The target was amidophosphoribosyltransferase from Rhodobacterales, possibly a single domain of it: MSATNPTTAQAATQTYQAPLRPMSLIGIFKGGDADRILMRNRGGDIVALVEGEPNDGLTLTEAGEGWAMVMEGATIHRLVIG

The starting binder was a nanobody of 120 residues: QVQLVETGGGLVQAGGSLRLSCAASGNLSSFYLVGWFRQAPGKQRELVAAIFRDGPTSYADSVKGRFTISRDNTKGSVYLQMNSLKPEDTAVYYCAASRRPTGFSSFDYWGRGTQVTVSS

Residues are numbered sequentially along each chain, not by an antibody scheme. The site lay on the target's strands, where Ile26, Phe29, Leu38 and Ile46 offered a hydrophobic surface beside the charged Arg36. The binder's Leu33 in CDR1 and Ala50, Phe52, Pro56 and Ser58 in CDR2 gathered around target Phe29, while its Asp54 formed a salt bridge with Arg36. CDR3 ran along target residues 45 to 48, and framework residues Phe37 and Leu47 touched target Ile46 and Ile26, respectively.

All structures and effects on binding were computed, not measured, each outcome reflecting a prediction model's judgment of the interface. Every design was built from, and compared with, the best one so far, called the template.

A50T was predicted to impair binding severely. The binder's Ala50 had rested against target Phe29, and with threonine there the model could not place the nanobody reliably. A branched side chain may need more room than the space beside the ring allows.

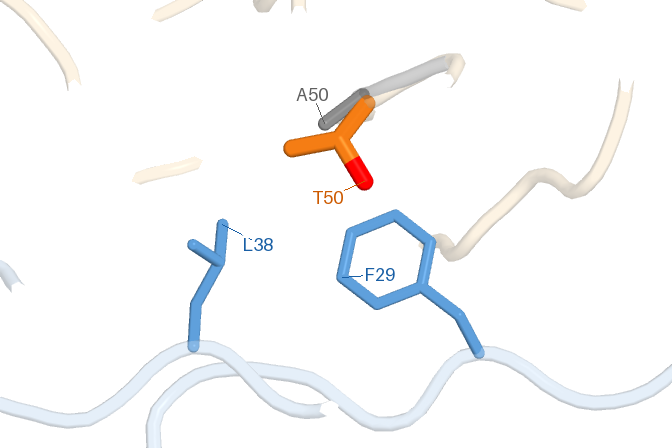
A50T near target Phe29 and Leu38, with the variant laid onto the template's pose, the old side chain gray, the new one orange and target residues blue. Dashes in these pictures mark polar contacts in a single prediction; a bond that most other predictions lack is treated as absent in the text.

With S58A+F107Y, predicted affinity fell sharply, and no dependable complex emerged. The binder's Ser58 had hydrogen-bonded to the backbone of target Ile28, and its Phe107 had lain against Leu38 and Ile46. The pair removed a hydroxyl from one place and added one beside hydrophobic residues in another, and either could have been responsible.

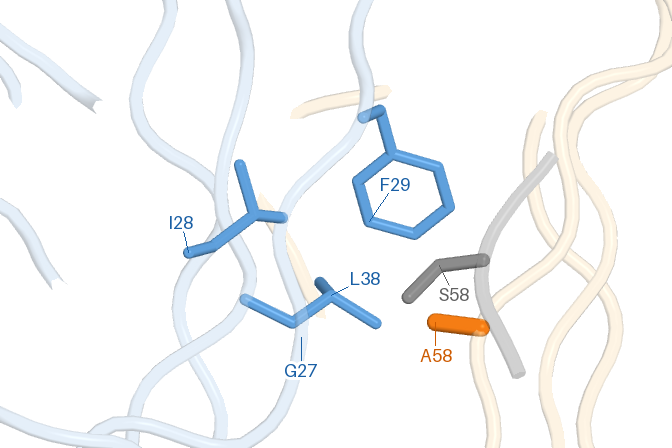
S58A with target Gly27, Ile28, Phe29 and Leu38.

D54E+S106G came out behind in the prediction, and the binder shifted on the target. Glu54 preserved the salt bridge to target Arg36. Gly106 kept the backbone hydrogen bond with target Ile46 but lost serine's packing against Ile46 and Val47 and its bond to the Ala48 backbone. Those losses suggested a cause, although the longer acid may also have contributed.

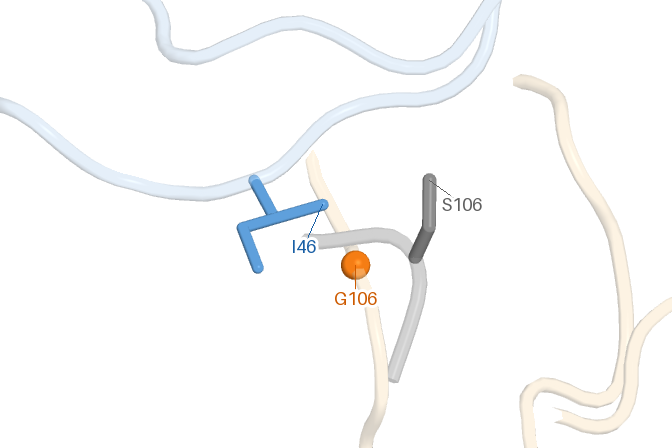
S106G beside target Ile46, with the old binder laid onto the new pose.

A50I+S106Y was far less likely to bind, by the model, and yielded no trustworthy pose. Both replacements put bulk where small residues had met the target, at Phe29 and along Ile46 to Ala48, so crowding was a plausible explanation.

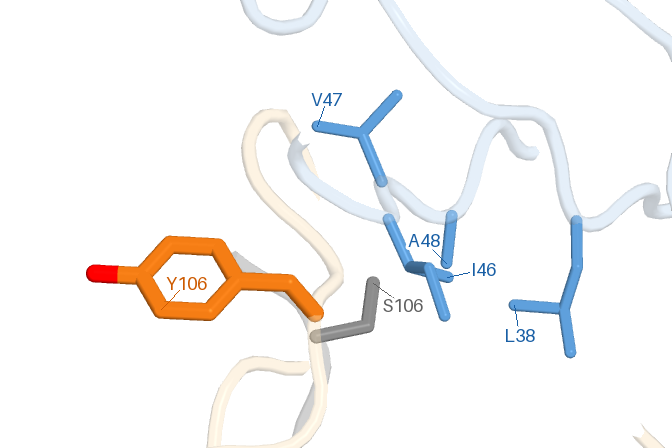
S106Y near target Leu38, Ile46, Val47 and Ala48, with the variant laid onto the template's pose.

L33W+P56D was greatly inferior by the score, its placement left uncertain. The binder's Leu33 had touched target Phe29 and Leu38, and its Pro56 had touched Phe29. A large indole and a carboxylate might each fit poorly around that nonpolar ring.

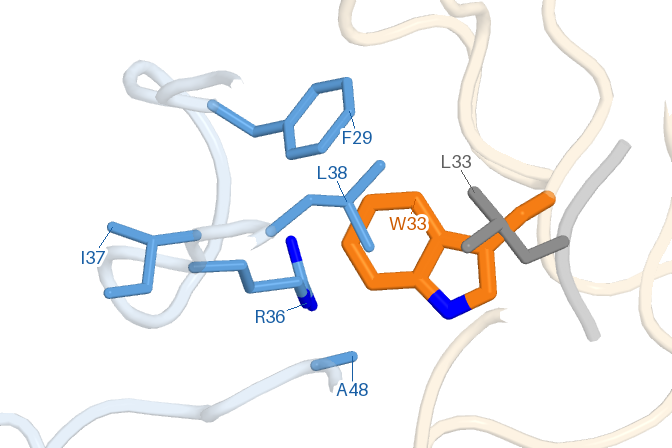
L33W among target Phe29, Arg36, Ile37, Leu38 and Ala48.

A50S lowered predicted affinity steeply. Serine adds only a hydroxyl to alanine, yet the model no longer settled on a complex. Taken with threonine, this suggested that the spot against target Phe29 accepted little extra volume or polarity.

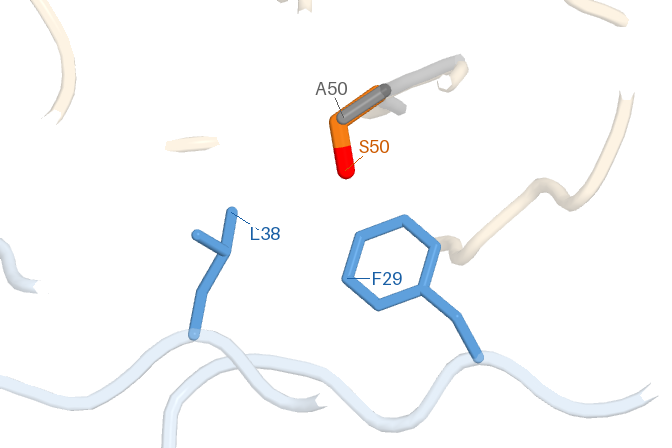
A50S beside target Phe29 and Leu38.

S106I+F107T fell far behind in the prediction and gave no reliable arrangement. Isoleucine could not supply serine's side-chain hydrogen bonding near target Ala48, and threonine offered much less surface than phenylalanine to target Leu38 and Ile46. Their effects could not be separated.

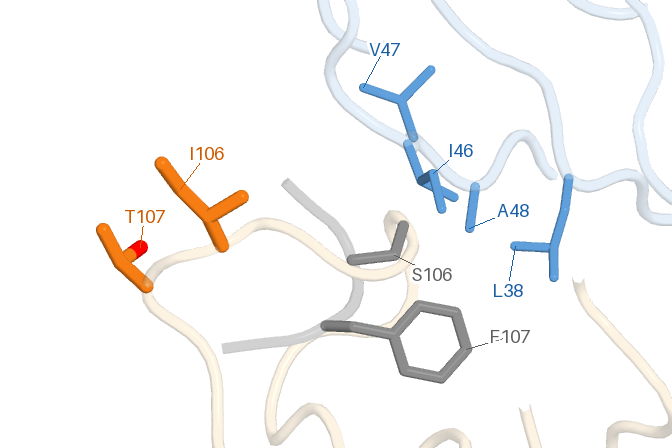
S106I+F107T near target Leu38, Ile46, Val47 and Ala48, with the variant laid onto the template's pose.

F52Y was predicted to improve binding. Tyrosine lay against target Phe29 and Arg36, as phenylalanine had. Elsewhere, the binder's Ser58 gained contact with target Gly27 and its Ser106 lost packing with Val47. An aromatic ring suits both a phenyl and a guanidinium neighbor, but no new hydrogen bond explained the gain. This design became the template.

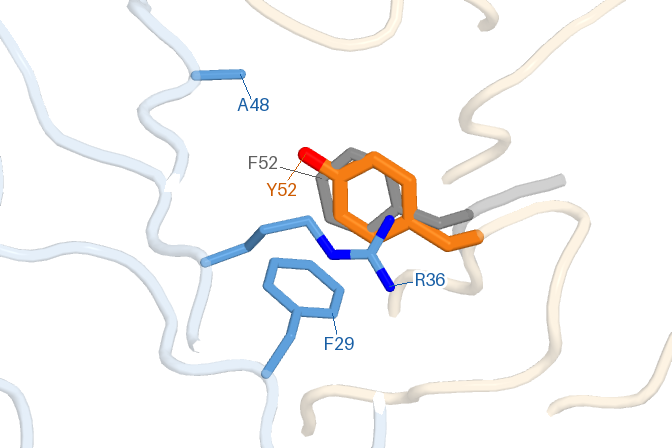
F52Y with target Phe29, Arg36 and Ala48.

G103M left predicted affinity essentially unchanged. The binder's Gly103 had shared a backbone hydrogen bond with target Ala48, whereas the methionine backbone bonded to target Asn55. One bond apparently substituted for the other, and the template kept glycine.

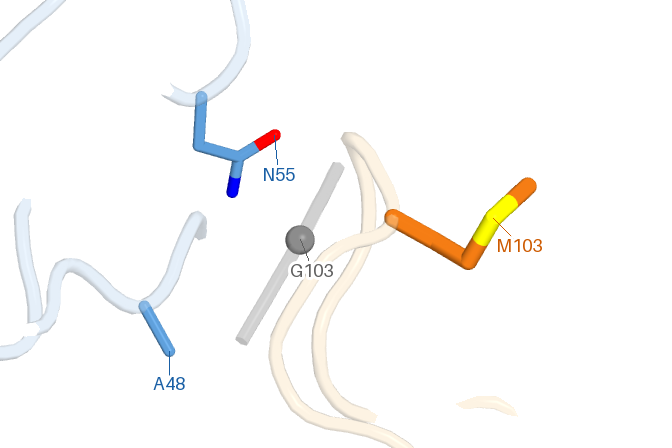
G103M near target Ala48 and Asn55.

S58A+F104Q was superior by the score. Ala58 stayed against target Phe29 but gave up serine's contacts with Gly27 and the Ile28 backbone. Phe104 had packed against target Asp45, Val47 and Asp56, whereas Gln104 bonded through its backbone to Asn55. The binder's Thr57 gained a backbone hydrogen bond with target Lys30, and its Leu47 reached Leu38, while its Leu33 left Leu38 and its Gly103 lost the bond to Ala48.

A polar residue may have suited the acidic surroundings of position 104, though neither replacement was tested alone. The Ser58 hydroxyl was evidently dispensable here, which cast suspicion on F107Y in the earlier pair. Both replacements joined Tyr52 in the template.

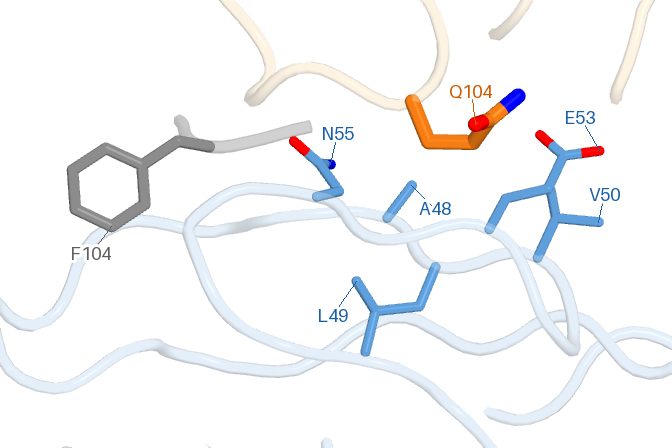
F104Q near target Ala48, Leu49, Val50, Glu53 and Asn55, with the old binder laid onto the new pose.

Y32W+A58I was predicted to weaken binding greatly. The binder's Tyr32 had only grazed target Arg36, and tryptophan found no lasting partner. Ile58 touched target Gly27, Ile28 and Leu38 as well as Phe29, but the pose moved. The larger residue may have won its contacts by displacing the binder from a better fit.

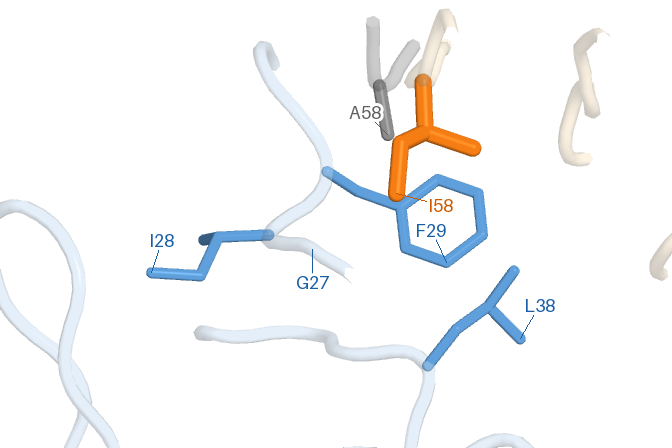
A58I against target Gly27, Ile28, Phe29 and Leu38.

P56V made the binder much less likely to bind, by the model. Valine retained proline's contacts with target Phe29 and Arg36 but lost Gly31. So small a loss hardly explained the result, and proline's ring may also have held CDR2 in shape.

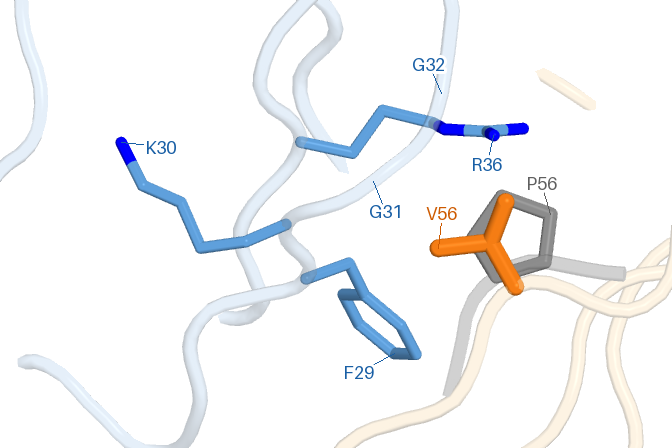
P56V near target Phe29, Lys30, Gly31, Gly32 and Arg36, with the old binder laid onto the new pose.

For Q104S+F107D, predicted affinity dropped heavily and the pose became uncertain. Serine could in principle have kept Gln104's backbone bond to target Asn55. Aspartate, however, brought a charge to where phenylalanine had covered target Leu38 and Ile46, making it the likelier cause.

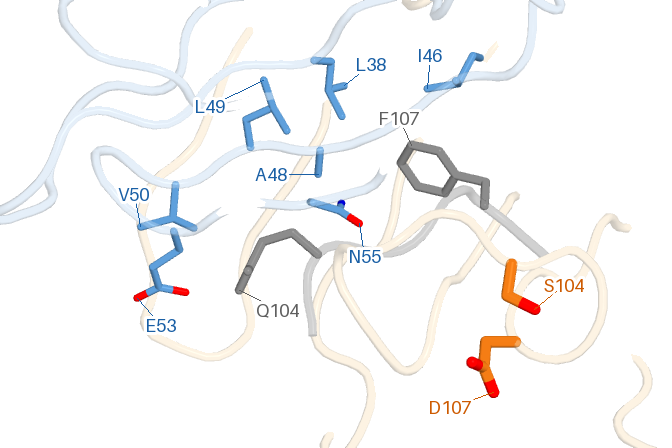
Q104S+F107D near target Leu38, Ile46, Ala48, Leu49, Val50, Glu53 and Asn55, with the variant laid onto the template's pose.

L33F+F107L came out far behind in the prediction, without a credible complex. The pair enlarged the binder residue touching target Phe29 and shrank the one touching Leu38 and Ile46. Both remained hydrophobic, which pointed to a problem of shape at one position or both.

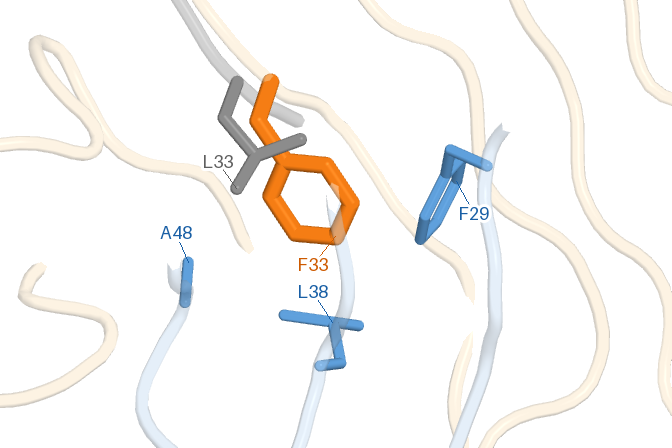
L33F beside target Phe29, Leu38 and Ala48.

Y52D+T57F was much inferior by the score, and the model could not position it with confidence. Aspartate might have attracted target Arg36, but it removed the ring that had lain against both Arg36 and Phe29. Phenylalanine may also have disturbed the backbone pairing of binder position 57 with target Lys30.

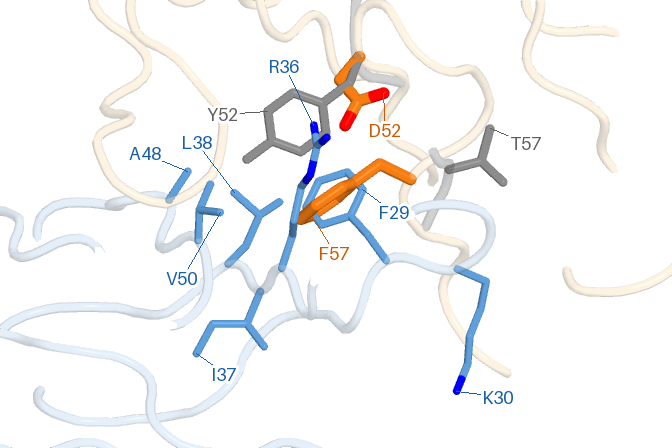
Y52D+T57F near target Phe29, Lys30, Arg36, Ile37, Leu38, Ala48 and Val50, with the variant laid onto the template's pose.

Y52H+S106E was predicted to impair binding badly, and no convincing pose remained. Histidine offered target Phe29 and Arg36 a smaller, more polar ring. The binder's Ser106 by now only brushed target Ile46 and Val47, but glutamate would have brought a negative charge near Asp45. Either change could have been costly.

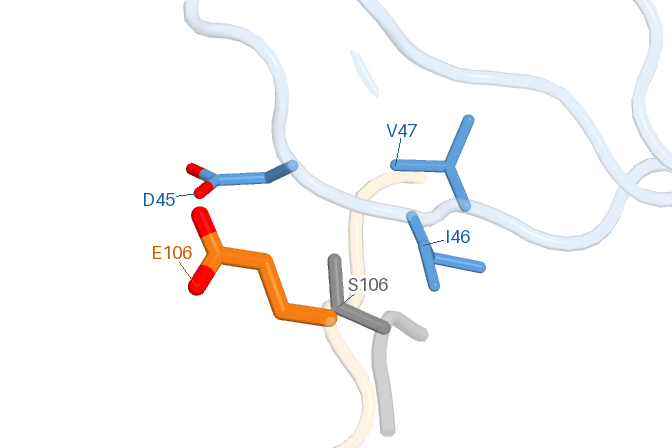
S106E near target Asp45, Ile46 and Val47, with the variant laid onto the template's pose.

Predicted affinity fell a long way with P56Q+T57R. Gln56 touched target Phe29 and Gly32 and formed hydrogen bonds to Arg36 and the Ala34 backbone. Arg57, however, lost threonine's backbone bond with target Lys30 and only skimmed that strand. The new bonds apparently could not make up for losing the proline and the backbone pairing.

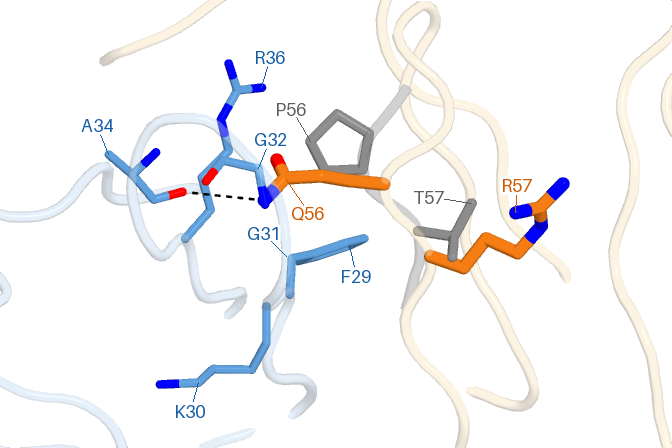
P56Q+T57R with target Phe29, Lys30, Gly31, Gly32, Ala34 and Arg36.

L33W+Y52K was far less likely to bind, by the model, which found no dependable placement. Tryptophan again enlarged a binder residue next to target Phe29, while lysine replaced an aromatic contact with a positive charge beside target Arg36. Crowding and repulsion were both possible.

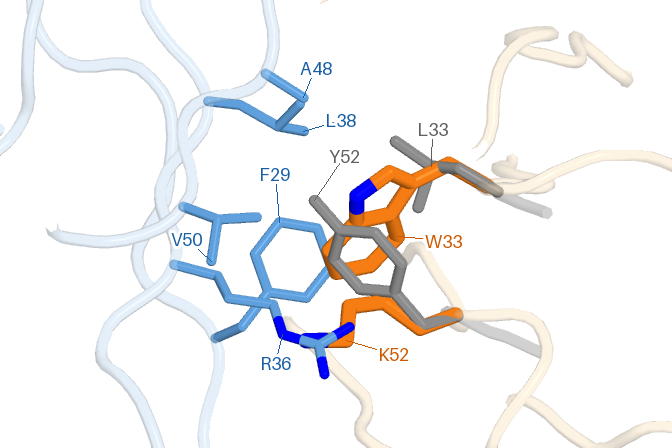
L33W+Y52K near target Phe29, Arg36, Leu38, Ala48 and Val50, with the variant laid onto the template's pose.

T102R+F107L came out ahead in the prediction. The binder's Thr102 had made no steady contact, whereas arginine formed salt bridges with target Asp33 and Glu53 and packed against Val50 and Arg36. Those acids probably offset the like charge of Arg36. Leu107 gave up target Leu38 but kept Ile46 and added a backbone hydrogen bond with it. The binder's Gln104 now bonded to the backbone of target Pro54, its Ser105 backbone bonded to Asn55, and its Trp110 reached Ile46.

The credit could not be divided, but leucine was acceptable at 107 in this setting, implicating L33F in the earlier pair. Both replacements were kept.

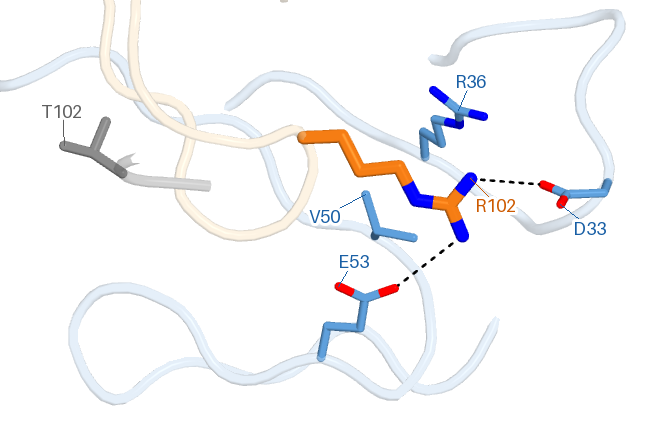
T102R among target Asp33, Arg36, Val50 and Glu53, with the old binder laid onto the new pose.

The best design overall thus carried F52Y+S58A+T102R+F104Q+F107L, had a confidently modelled interface and was far superior to the starting nanobody by the score: QVQLVETGGGLVQAGGSLRLSCAASGNLSSFYLVGWFRQAPGKQRELVAAIYRDGPTAYADSVKGRFTISRDNTKGSVYLQMNSLKPEDTAVYYCAASRRPRGQSSLDYWGRGTQVTVSS

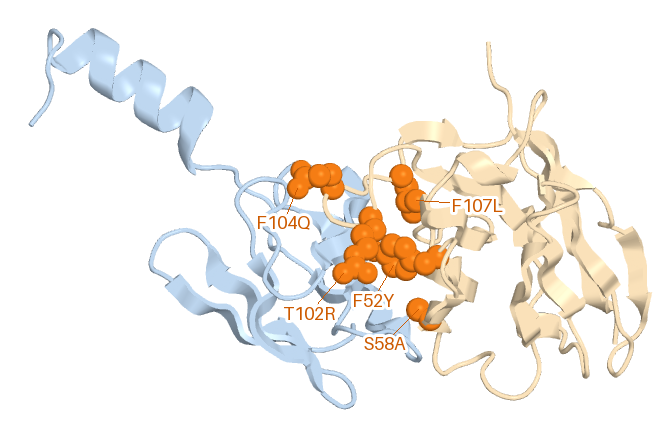
The final complex, with the target pale blue, the binder pale orange and side chains that differ from the start as orange spheres.

The predictions favored a close, largely nonpolar fit around target Phe29, supplied by the binder's Leu33, Ala50, Tyr52, Pro56 and Ala58. Position 50 needed to stay alanine among the residues tried, 56 did best as proline, and 52 as tyrosine, with Asp54 nearby to pair with target Arg36. Target Ile26, Leu38 and Ile46 called for hydrophobic partners, provided by the binder's Phe37, Leu47, Leu107 and Trp110. Backbone hydrogen bonds joined binder positions 57, 105 and 107 to target Lys30, Ala48 and Ile46, respectively. Toward the target's polar loops, the favored design placed Arg102 against Asp33 and Glu53, and Gln104 beside Pro54.

The predictions argued against even a hydroxyl at binder position 50, and against valine at 56. On the weaker evidence of paired replacements, they also disfavored bulk at 33, 57 and 58, charged residues or histidine at 52, polar residues at 107, and exchanging Ser106. Added contacts did not raise predicted affinity in designs that also displaced the binder or lost its backbone pairing with target Lys30.